The target was a DUF904 domain-containing protein from Campylobacterales, possibly represented here by a single domain.

Target sequence: MDEMKLRGILYQLQEQNKELLQMVMDLQVANNNLQEQLNQDFYKVYTKIYEKHHNEEEAKELLKSKKFVMGELDHINQQNTEKAIAKFNENLMAMEENLENIIS

Starting 75-residue minibinder: MKKKKSSSEKKKKIRSFIQSILENAFLAFSFLTFIQKNFKHNSPLVDPIAARLMTVLPRQLKKLRKLKKDDDDEK

Structure prediction before any mutation:
Amino acid sequence: MDEMKLRGILYQLQEQNKELLQMVMDLQVANNNLQEQLNQDFYKVYTKIYEKHHNEEEAKELLKSKKFVMGELDHINQQNTEKAIAKFNENLMAMEENLENIIS
Amino acid sequence: MKKKKSSSEKKKKIRSFIQSILENAFLAFSFLTFIQKNFKHNSPLVDPIAARLMTVLPRQLKKLRKLKKDDDDEK
Repeated sequence: MDEMKLRGILYQLQEQNKELLQMVMDLQVANNNLQEQLNQDFYKVYTKIYEKHHNEEEAKELLKSKKFVMGELDHINQQNTEKAIAKFNENLMAMEENLENIIS
Repeated sequence: MKKKKSSSEKKKKIRSFIQSILENAFLAFSFLTFIQKNFKHNSPLVDPIAARLMTVLPRQLKKLRKLKKDDDDEK
């Protein structure tokens, strides 16, 4: 493969990989929005419990307990997401260095 | 500083470049799969992004096979 054709392919692959990073970041935003929808669904459950029991304080304690558990799940999910994005960026930096070494 | 590269060193850098692309493709696909597993039924928030991924990944694989074939043929 001639040098100019090789350079073209490598540049196109790097640009496509930067596009993948943007999609991963968009997936992170979507994941956060879906988690918020789940939290709002728990509020709906709280409202139904209050209506059935006519006991506002019991429903508040249940909701408080559910918010605590959901907060721990959100934290774990965020850590895994941050690790994946950090590794993605590490690989992009390695690709940039390798590309510079290939074409210089 | 001027640097002269051997054909073997250049091929090693190309293989490292390919490895990084494969790892990032795996990370992107794994992250999509993680979200789809956690949220039953694909949602309007995720489906357009999944469609974009399914467009980009085959294009990358096609280009990677081109590089891999040339590397294997040249020695």

The site was largely helical and drew on both ends of the target chain, with hydrophobic residues such as L13, L20, M23, L27, F88 and M95 interspersed among polar ones such as N17 and N91. The binder met it with two helices. All structures and outcomes were computational predictions, with no experimental support. Each candidate was compared with the parent sequence, the best design up to that point, and all substitutions were in the binder.

## Candidate 1

For the F17V+L32R+F34L variant, predicted binding deteriorated sharply, and no reliable complex was obtained. In the first helix, F17 had contacted target L10, L13 and M95, L32 had met target L27, and F34 target N77. Shrinking the aromatics or placing charge against leucine could each explain the loss.

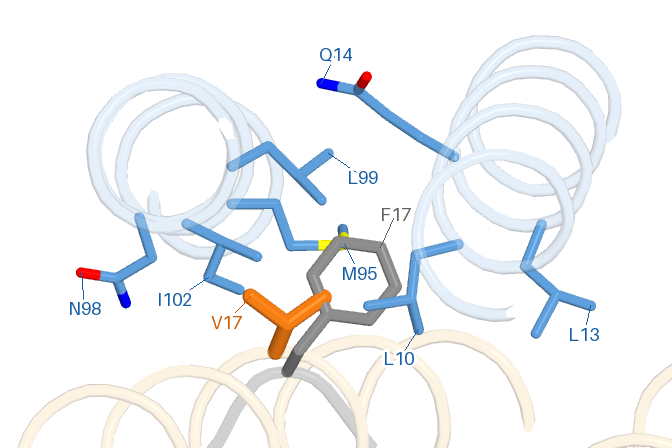
F17V is shown with target L10, L13 and M95, the old side chain in gray, the new in orange and target residues in blue. The close-ups each come from a single predicted structure, whose polar contacts are dashed; the description keeps to bonds found in a majority of the models.

## Candidate 2

Carrying L27M+Q60R, the binder formed a modelled interaction far weaker than that of the parent sequence. Binder L27 had rested against target K87 and F88, and Q60, in the second helix, against target L13 and Q16. Arginine may have suited that partly nonpolar surface poorly, but the variant could not be placed reliably.

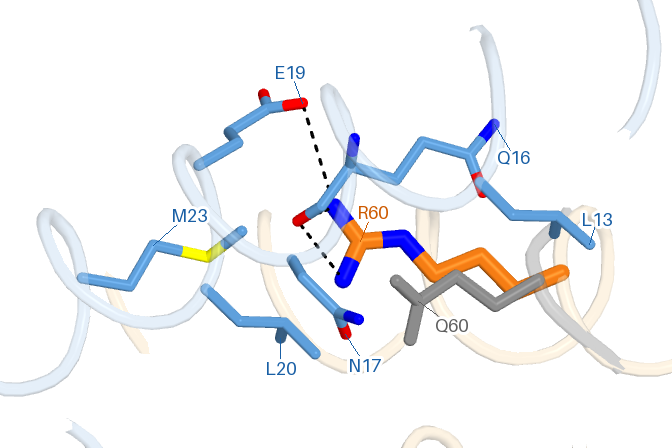
Q60R is shown with target L13, Q16, N17 and L20.

## Candidate 3

The predicted affinity conferred by V46P+V56T+Q60R trailed far behind that of the parent sequence, with no dependable binding mode. V46 had only grazed the target, whereas V56 had contacted target L20 and M23. Proline may have disturbed the second helix, and threonine added polarity at a hydrophobic contact. Q60R again accompanied a large loss without being isolated.

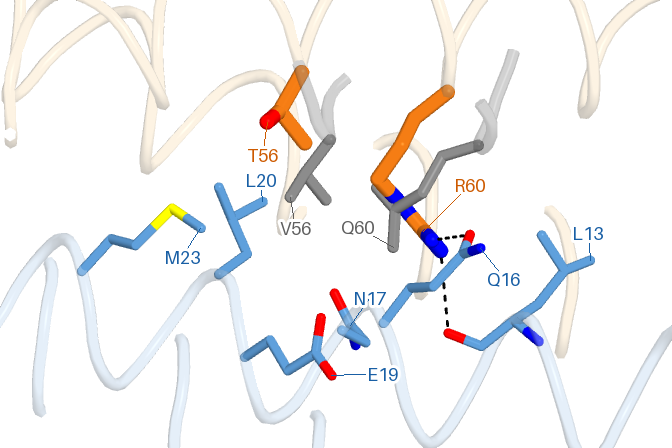
Q60R and V56T are shown with target L13, Q16, L20 and M23.

## Candidate 4

With R52Q+L57F+K66H, the predicted consequence was that binding held. Along the second helix, Q52 kept the contact with target M23, F57 lost that with target L20, and H66 engaged target M1, K5 and I9 more closely than lysine had. Gains and losses, including polar ones elsewhere, may have cancelled. The substitutions were not retained.

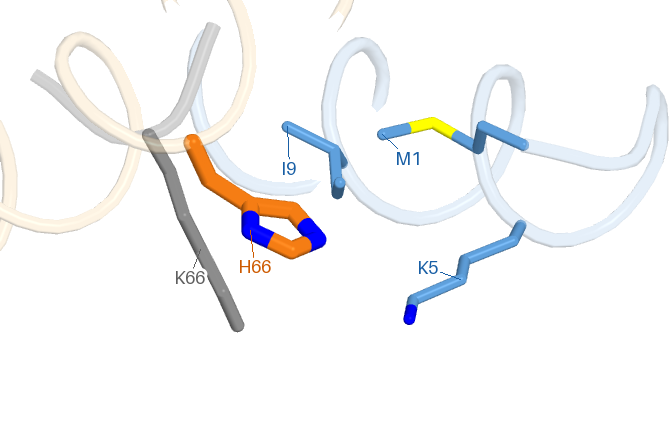
K66H is shown with target M1, K5 and I9.

## Candidate 5

The computed interaction between the target and the K13G+N24L variant suffered, and its geometry was uncertain. In the first helix, K13 had contacted target I102, while N24 had hydrogen-bonded to target N17, N91 and the F88 backbone. A leucine side chain cannot form those bonds, and glycine tends to destabilize helices, so either could have contributed.

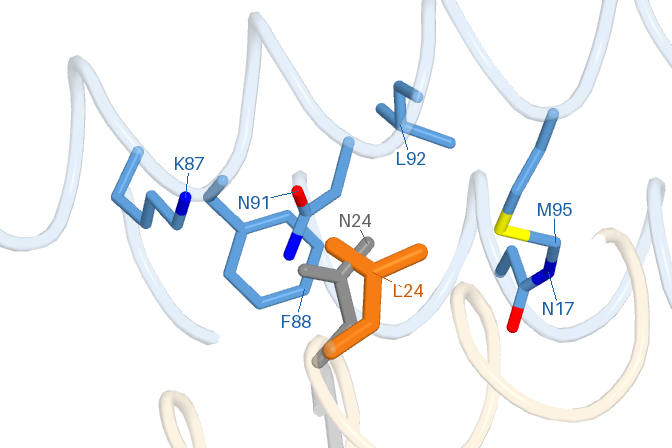
N24L is shown with target N17, F88 and N91.

## Candidate 6

For the I21R+V56I+L64H variant, binding was predicted to deteriorate. Binder I21 and L64 had both contacted target L13, with I21 also reaching M95, and V56 had met target L20 and M23. Bulky polar groups beside L13 seemed a likelier cause than the conservative V56I, although no trustworthy structure showed this.

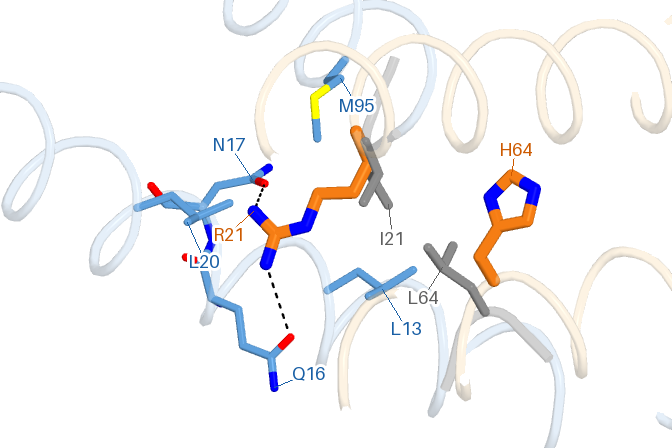
I21R and L64H are shown with target L13, N17 and M95.

## Candidate 7

Carrying V56L+D71V, the binder formed a predicted interaction stronger than that of the parent sequence. L56 kept valine's contacts with target L20 and M23 and extended to Q16 and E19. Position 71 made no persistent contact before or after, so leucine's longer reach was the more plausible, though unisolated, cause. This variant replaced the starting design as the parent sequence.

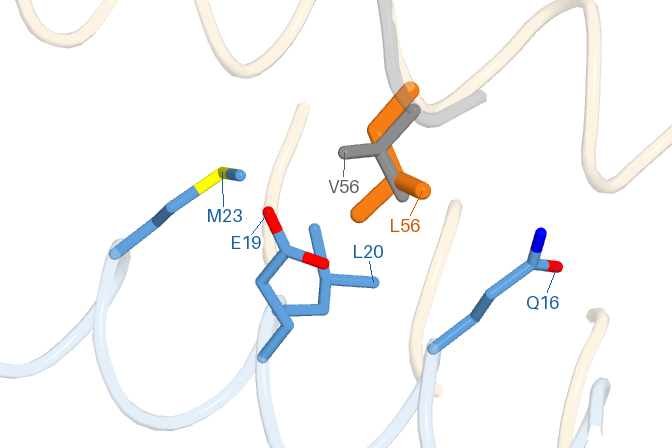
V56L is shown with target Q16, E19, L20 and M23.

## Candidate 8

The expected affinity conferred by E23R+I35V trailed that of the parent sequence. In the first helix, R23 lost glutamate's hydrogen bond to target N91, and the shorter V35 kept target N31 but no longer reached L27. Binder N24 also lost its bond to the target F88 backbone. Any of these losses may have mattered.

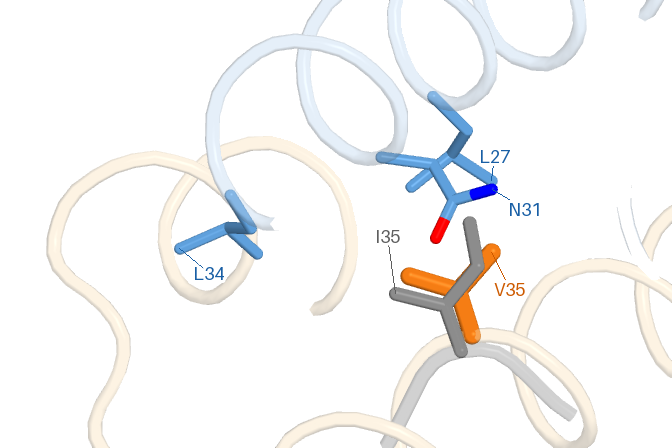
I35V is shown with target L27, N31 and L34.

## Candidate 9

With K10E+E74I, the computed result was that binding worsened. K10, in the first helix, had formed a salt bridge with target E3 and contacted I102; glutamate lost both and probably repelled E3. In the binder's tail, I74 gave up glutamate's hydrogen bond to the target M1 backbone. A new salt bridge from binder R52 to target E19 apparently did not compensate.

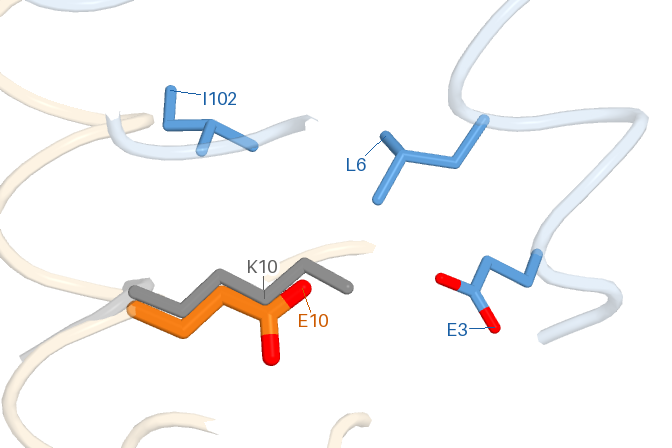
K10E is shown with target E3, L6 and I102.

## Candidate 10

The modelled interaction between the target and the I21S+Q60I+D70M variant benefited greatly. S21 exchanged isoleucine's contact with target L13 for a hydrogen bond to N17 while keeping M95. I60 settled against target Q16, which glutamine had only brushed in the parent sequence, and M70 met target K5 and L6 instead of M1. A small polar partner for N17 and added nonpolar contact along the second helix may both have helped. All three substitutions entered the parent sequence.

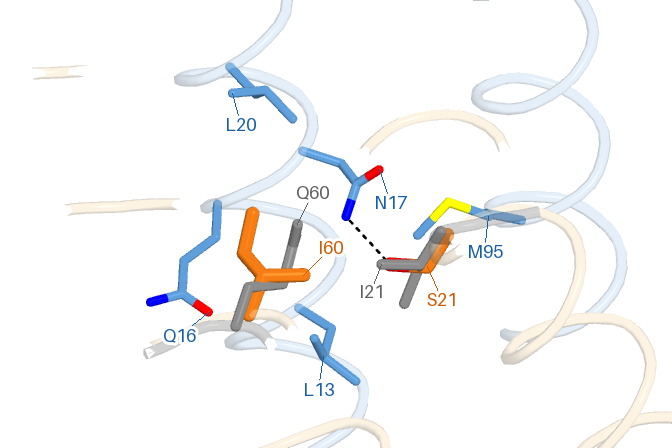
I21S and Q60I are shown with target L13, Q16, N17 and M95.

## Candidate 11

For the S16A+E74D variant, predicted binding persisted essentially unchanged. Position 16, in the first helix, remained marginal to target N98, and the shorter acid at 74 preserved the hydrogen bond to the target M1 backbone. The parent sequence was kept.

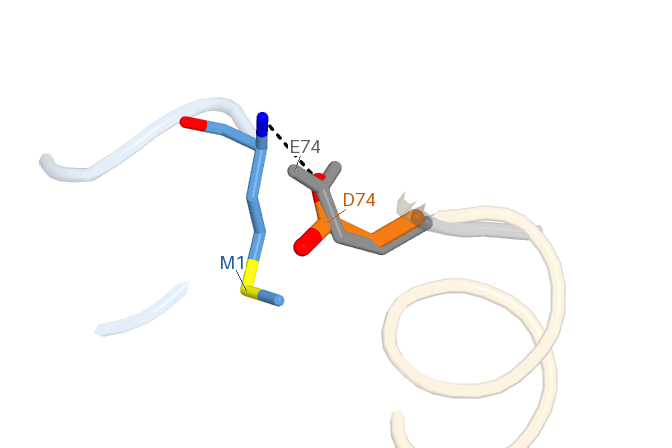
E74D is shown with target M1.

## Candidate 12

Carrying N38Q+K66E, the binder formed a computed interaction that roughly matched that of the parent sequence. Q38 lost a glancing contact with target N77, while E66 kept target I9 and added a salt bridge to target K5. Competition from water may have limited that pair's value. Neither substitution was carried forward.

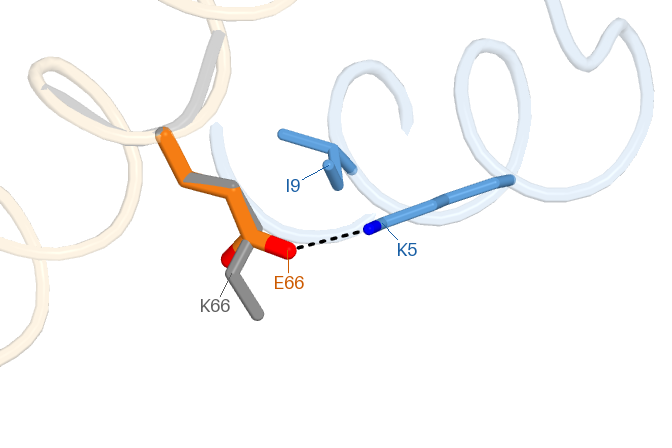
K66E is shown with target K5 and I9.

## Candidate 13

The predicted affinity conferred by S20Y+L53M about equalled that of the parent sequence. Y20 added target A94 to serine's contacts with N91 and M95, and M53 reached beyond target L20 to M23, V24 and L27. Binder L45 lost target L34, but the contacts did not clearly explain the lack of gain. The parent sequence stood.

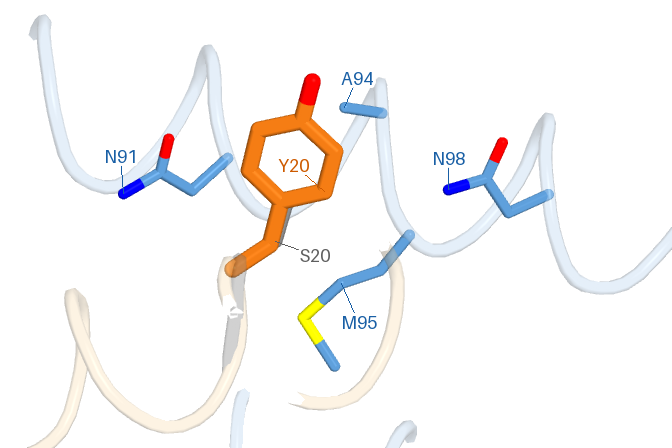
S20Y is shown with target N91, A94 and M95.

## Candidate 14

With S20T+F31L+L64A, the modelled consequence was that binding worsened. T20 preserved serine's contacts. F31, in the first helix, had spanned target V24, L27, Q28, T81, A84 and I85, whereas leucine reached only L27 and T81. A64 lost target L13. Reduced hydrophobic bulk at 31, 64 or both was the likely cause.

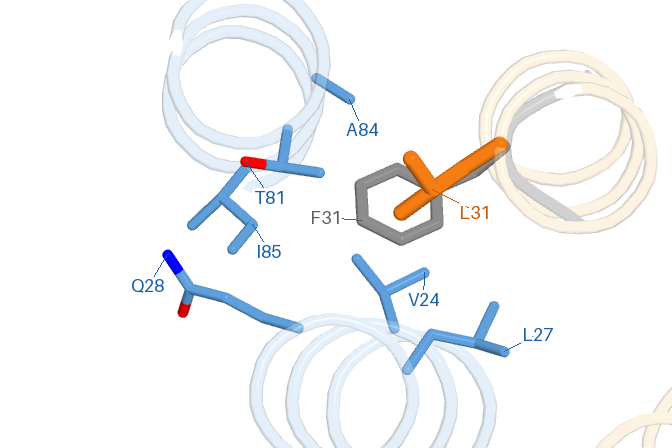
F31L is shown with target V24, L27, Q28, T81, A84 and I85.

## Candidate 15

The predicted interaction between the target and the S16N+E74Y variant was essentially unaffected. N16 still only skimmed target N98. Y74 stayed against target M1 without the backbone hydrogen bond, suggesting that this bond was dispensable. The variant was not adopted.

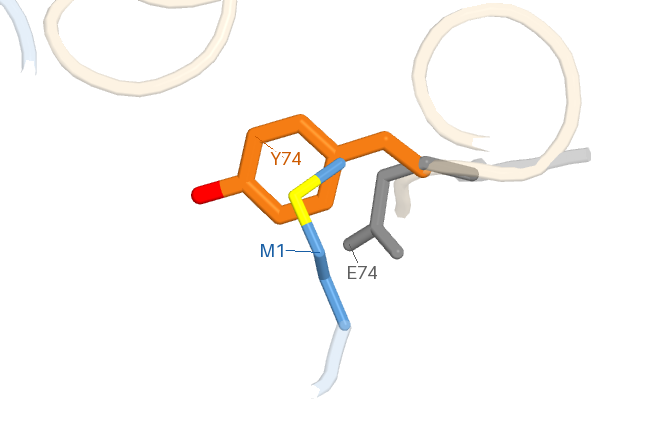
E74Y is shown with target M1.

## Candidate 16

For the E23K+F31Y variant, binding was expected to remain about the same. K23 touched target N91 without glutamate's hydrogen bond. Y31 kept target V24, L27, Q28 and T81, losing A84 and I85 but hydrogen-bonding to T81. The retained aromatic ring may explain this tolerance. The parent sequence was unchanged.

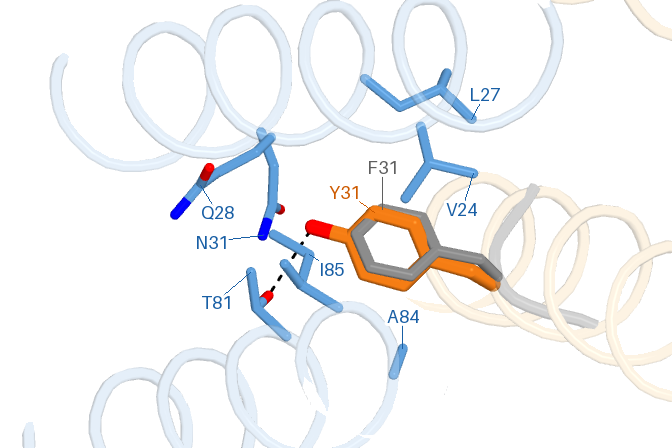
F31Y is shown with target V24, L27, Q28 and T81.

## Candidate 17

Carrying K5Y+F39M, the binder formed a modelled interaction comparable to that of the parent sequence. Y5 replaced a hydrogen bond to the target N101 backbone with simple contact, and M39 met target L34 as phenylalanine had. Both loop positions appeared permissive, and neither substitution was retained.

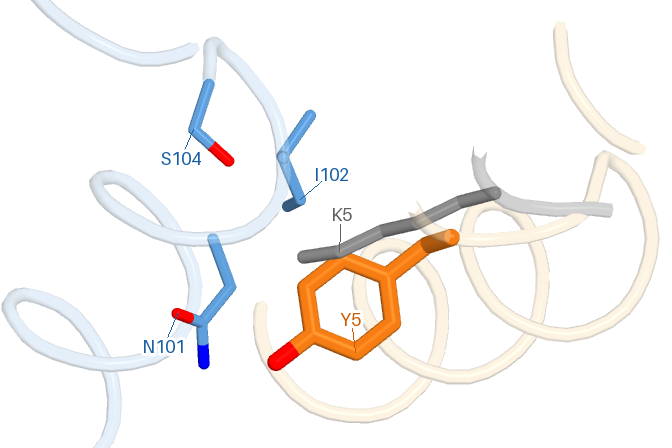
K5Y is shown with target N101, I102 and S104.

## Final design and target preferences

The best design was candidate 10, carrying I21S+V56L+Q60I+D70M+D71V relative to the start. It was predicted to bind far better than the starting design, through a confidently modelled interface.

Final sequence: MKKKKSSSEKKKKIRSFIQSSLENAFLAFSFLTFIQKNFKHNSPLVDPIAARLMTLLPRILKKLRKLKKMVDDEK

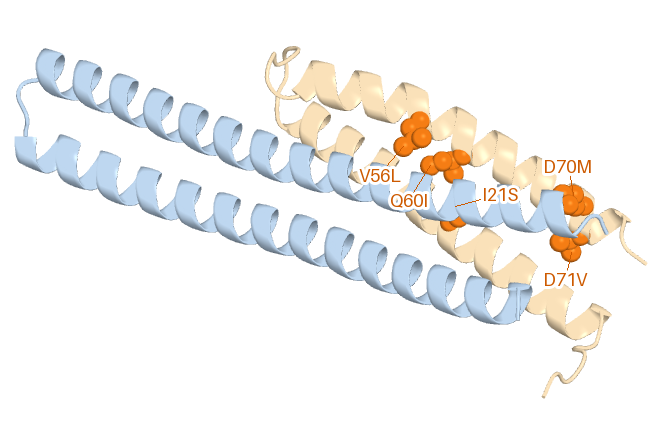
The final complex is shown with the target in pale blue, the binder in pale orange and side chains differing from the start as orange spheres.

The predictions favored a long hydrophobic binder face with a small polar cluster, although individual preferences were inferred from combined substitutions. On the first helix, they favored an aromatic at 17 against target L10, L13 and M95, phenylalanine or tyrosine at 31 between target V24 and T81, and isoleucine at 35 reaching target L27. Compact hydrogen-bonding residues suited 21 and 24, opposite target N17 and N91, and a positive charge suited 10, opposite target E3. On the second helix, they favored substantial nonpolar side chains: L56 and I60 along target Q16 to M23, L64 against target L13, and M70 against target K5 and L6.

Binder positions 5, 16, 20, 39 and 66 tolerated change in at least one variant, and extra contacts alone did not ensure better predicted binding. The predictions argued against shrinking the hydrophobic anchors, placing arginine at 21, 32 or 60, removing the polar group at 24, reversing the charge at 10, or introducing proline or glycine into the helices.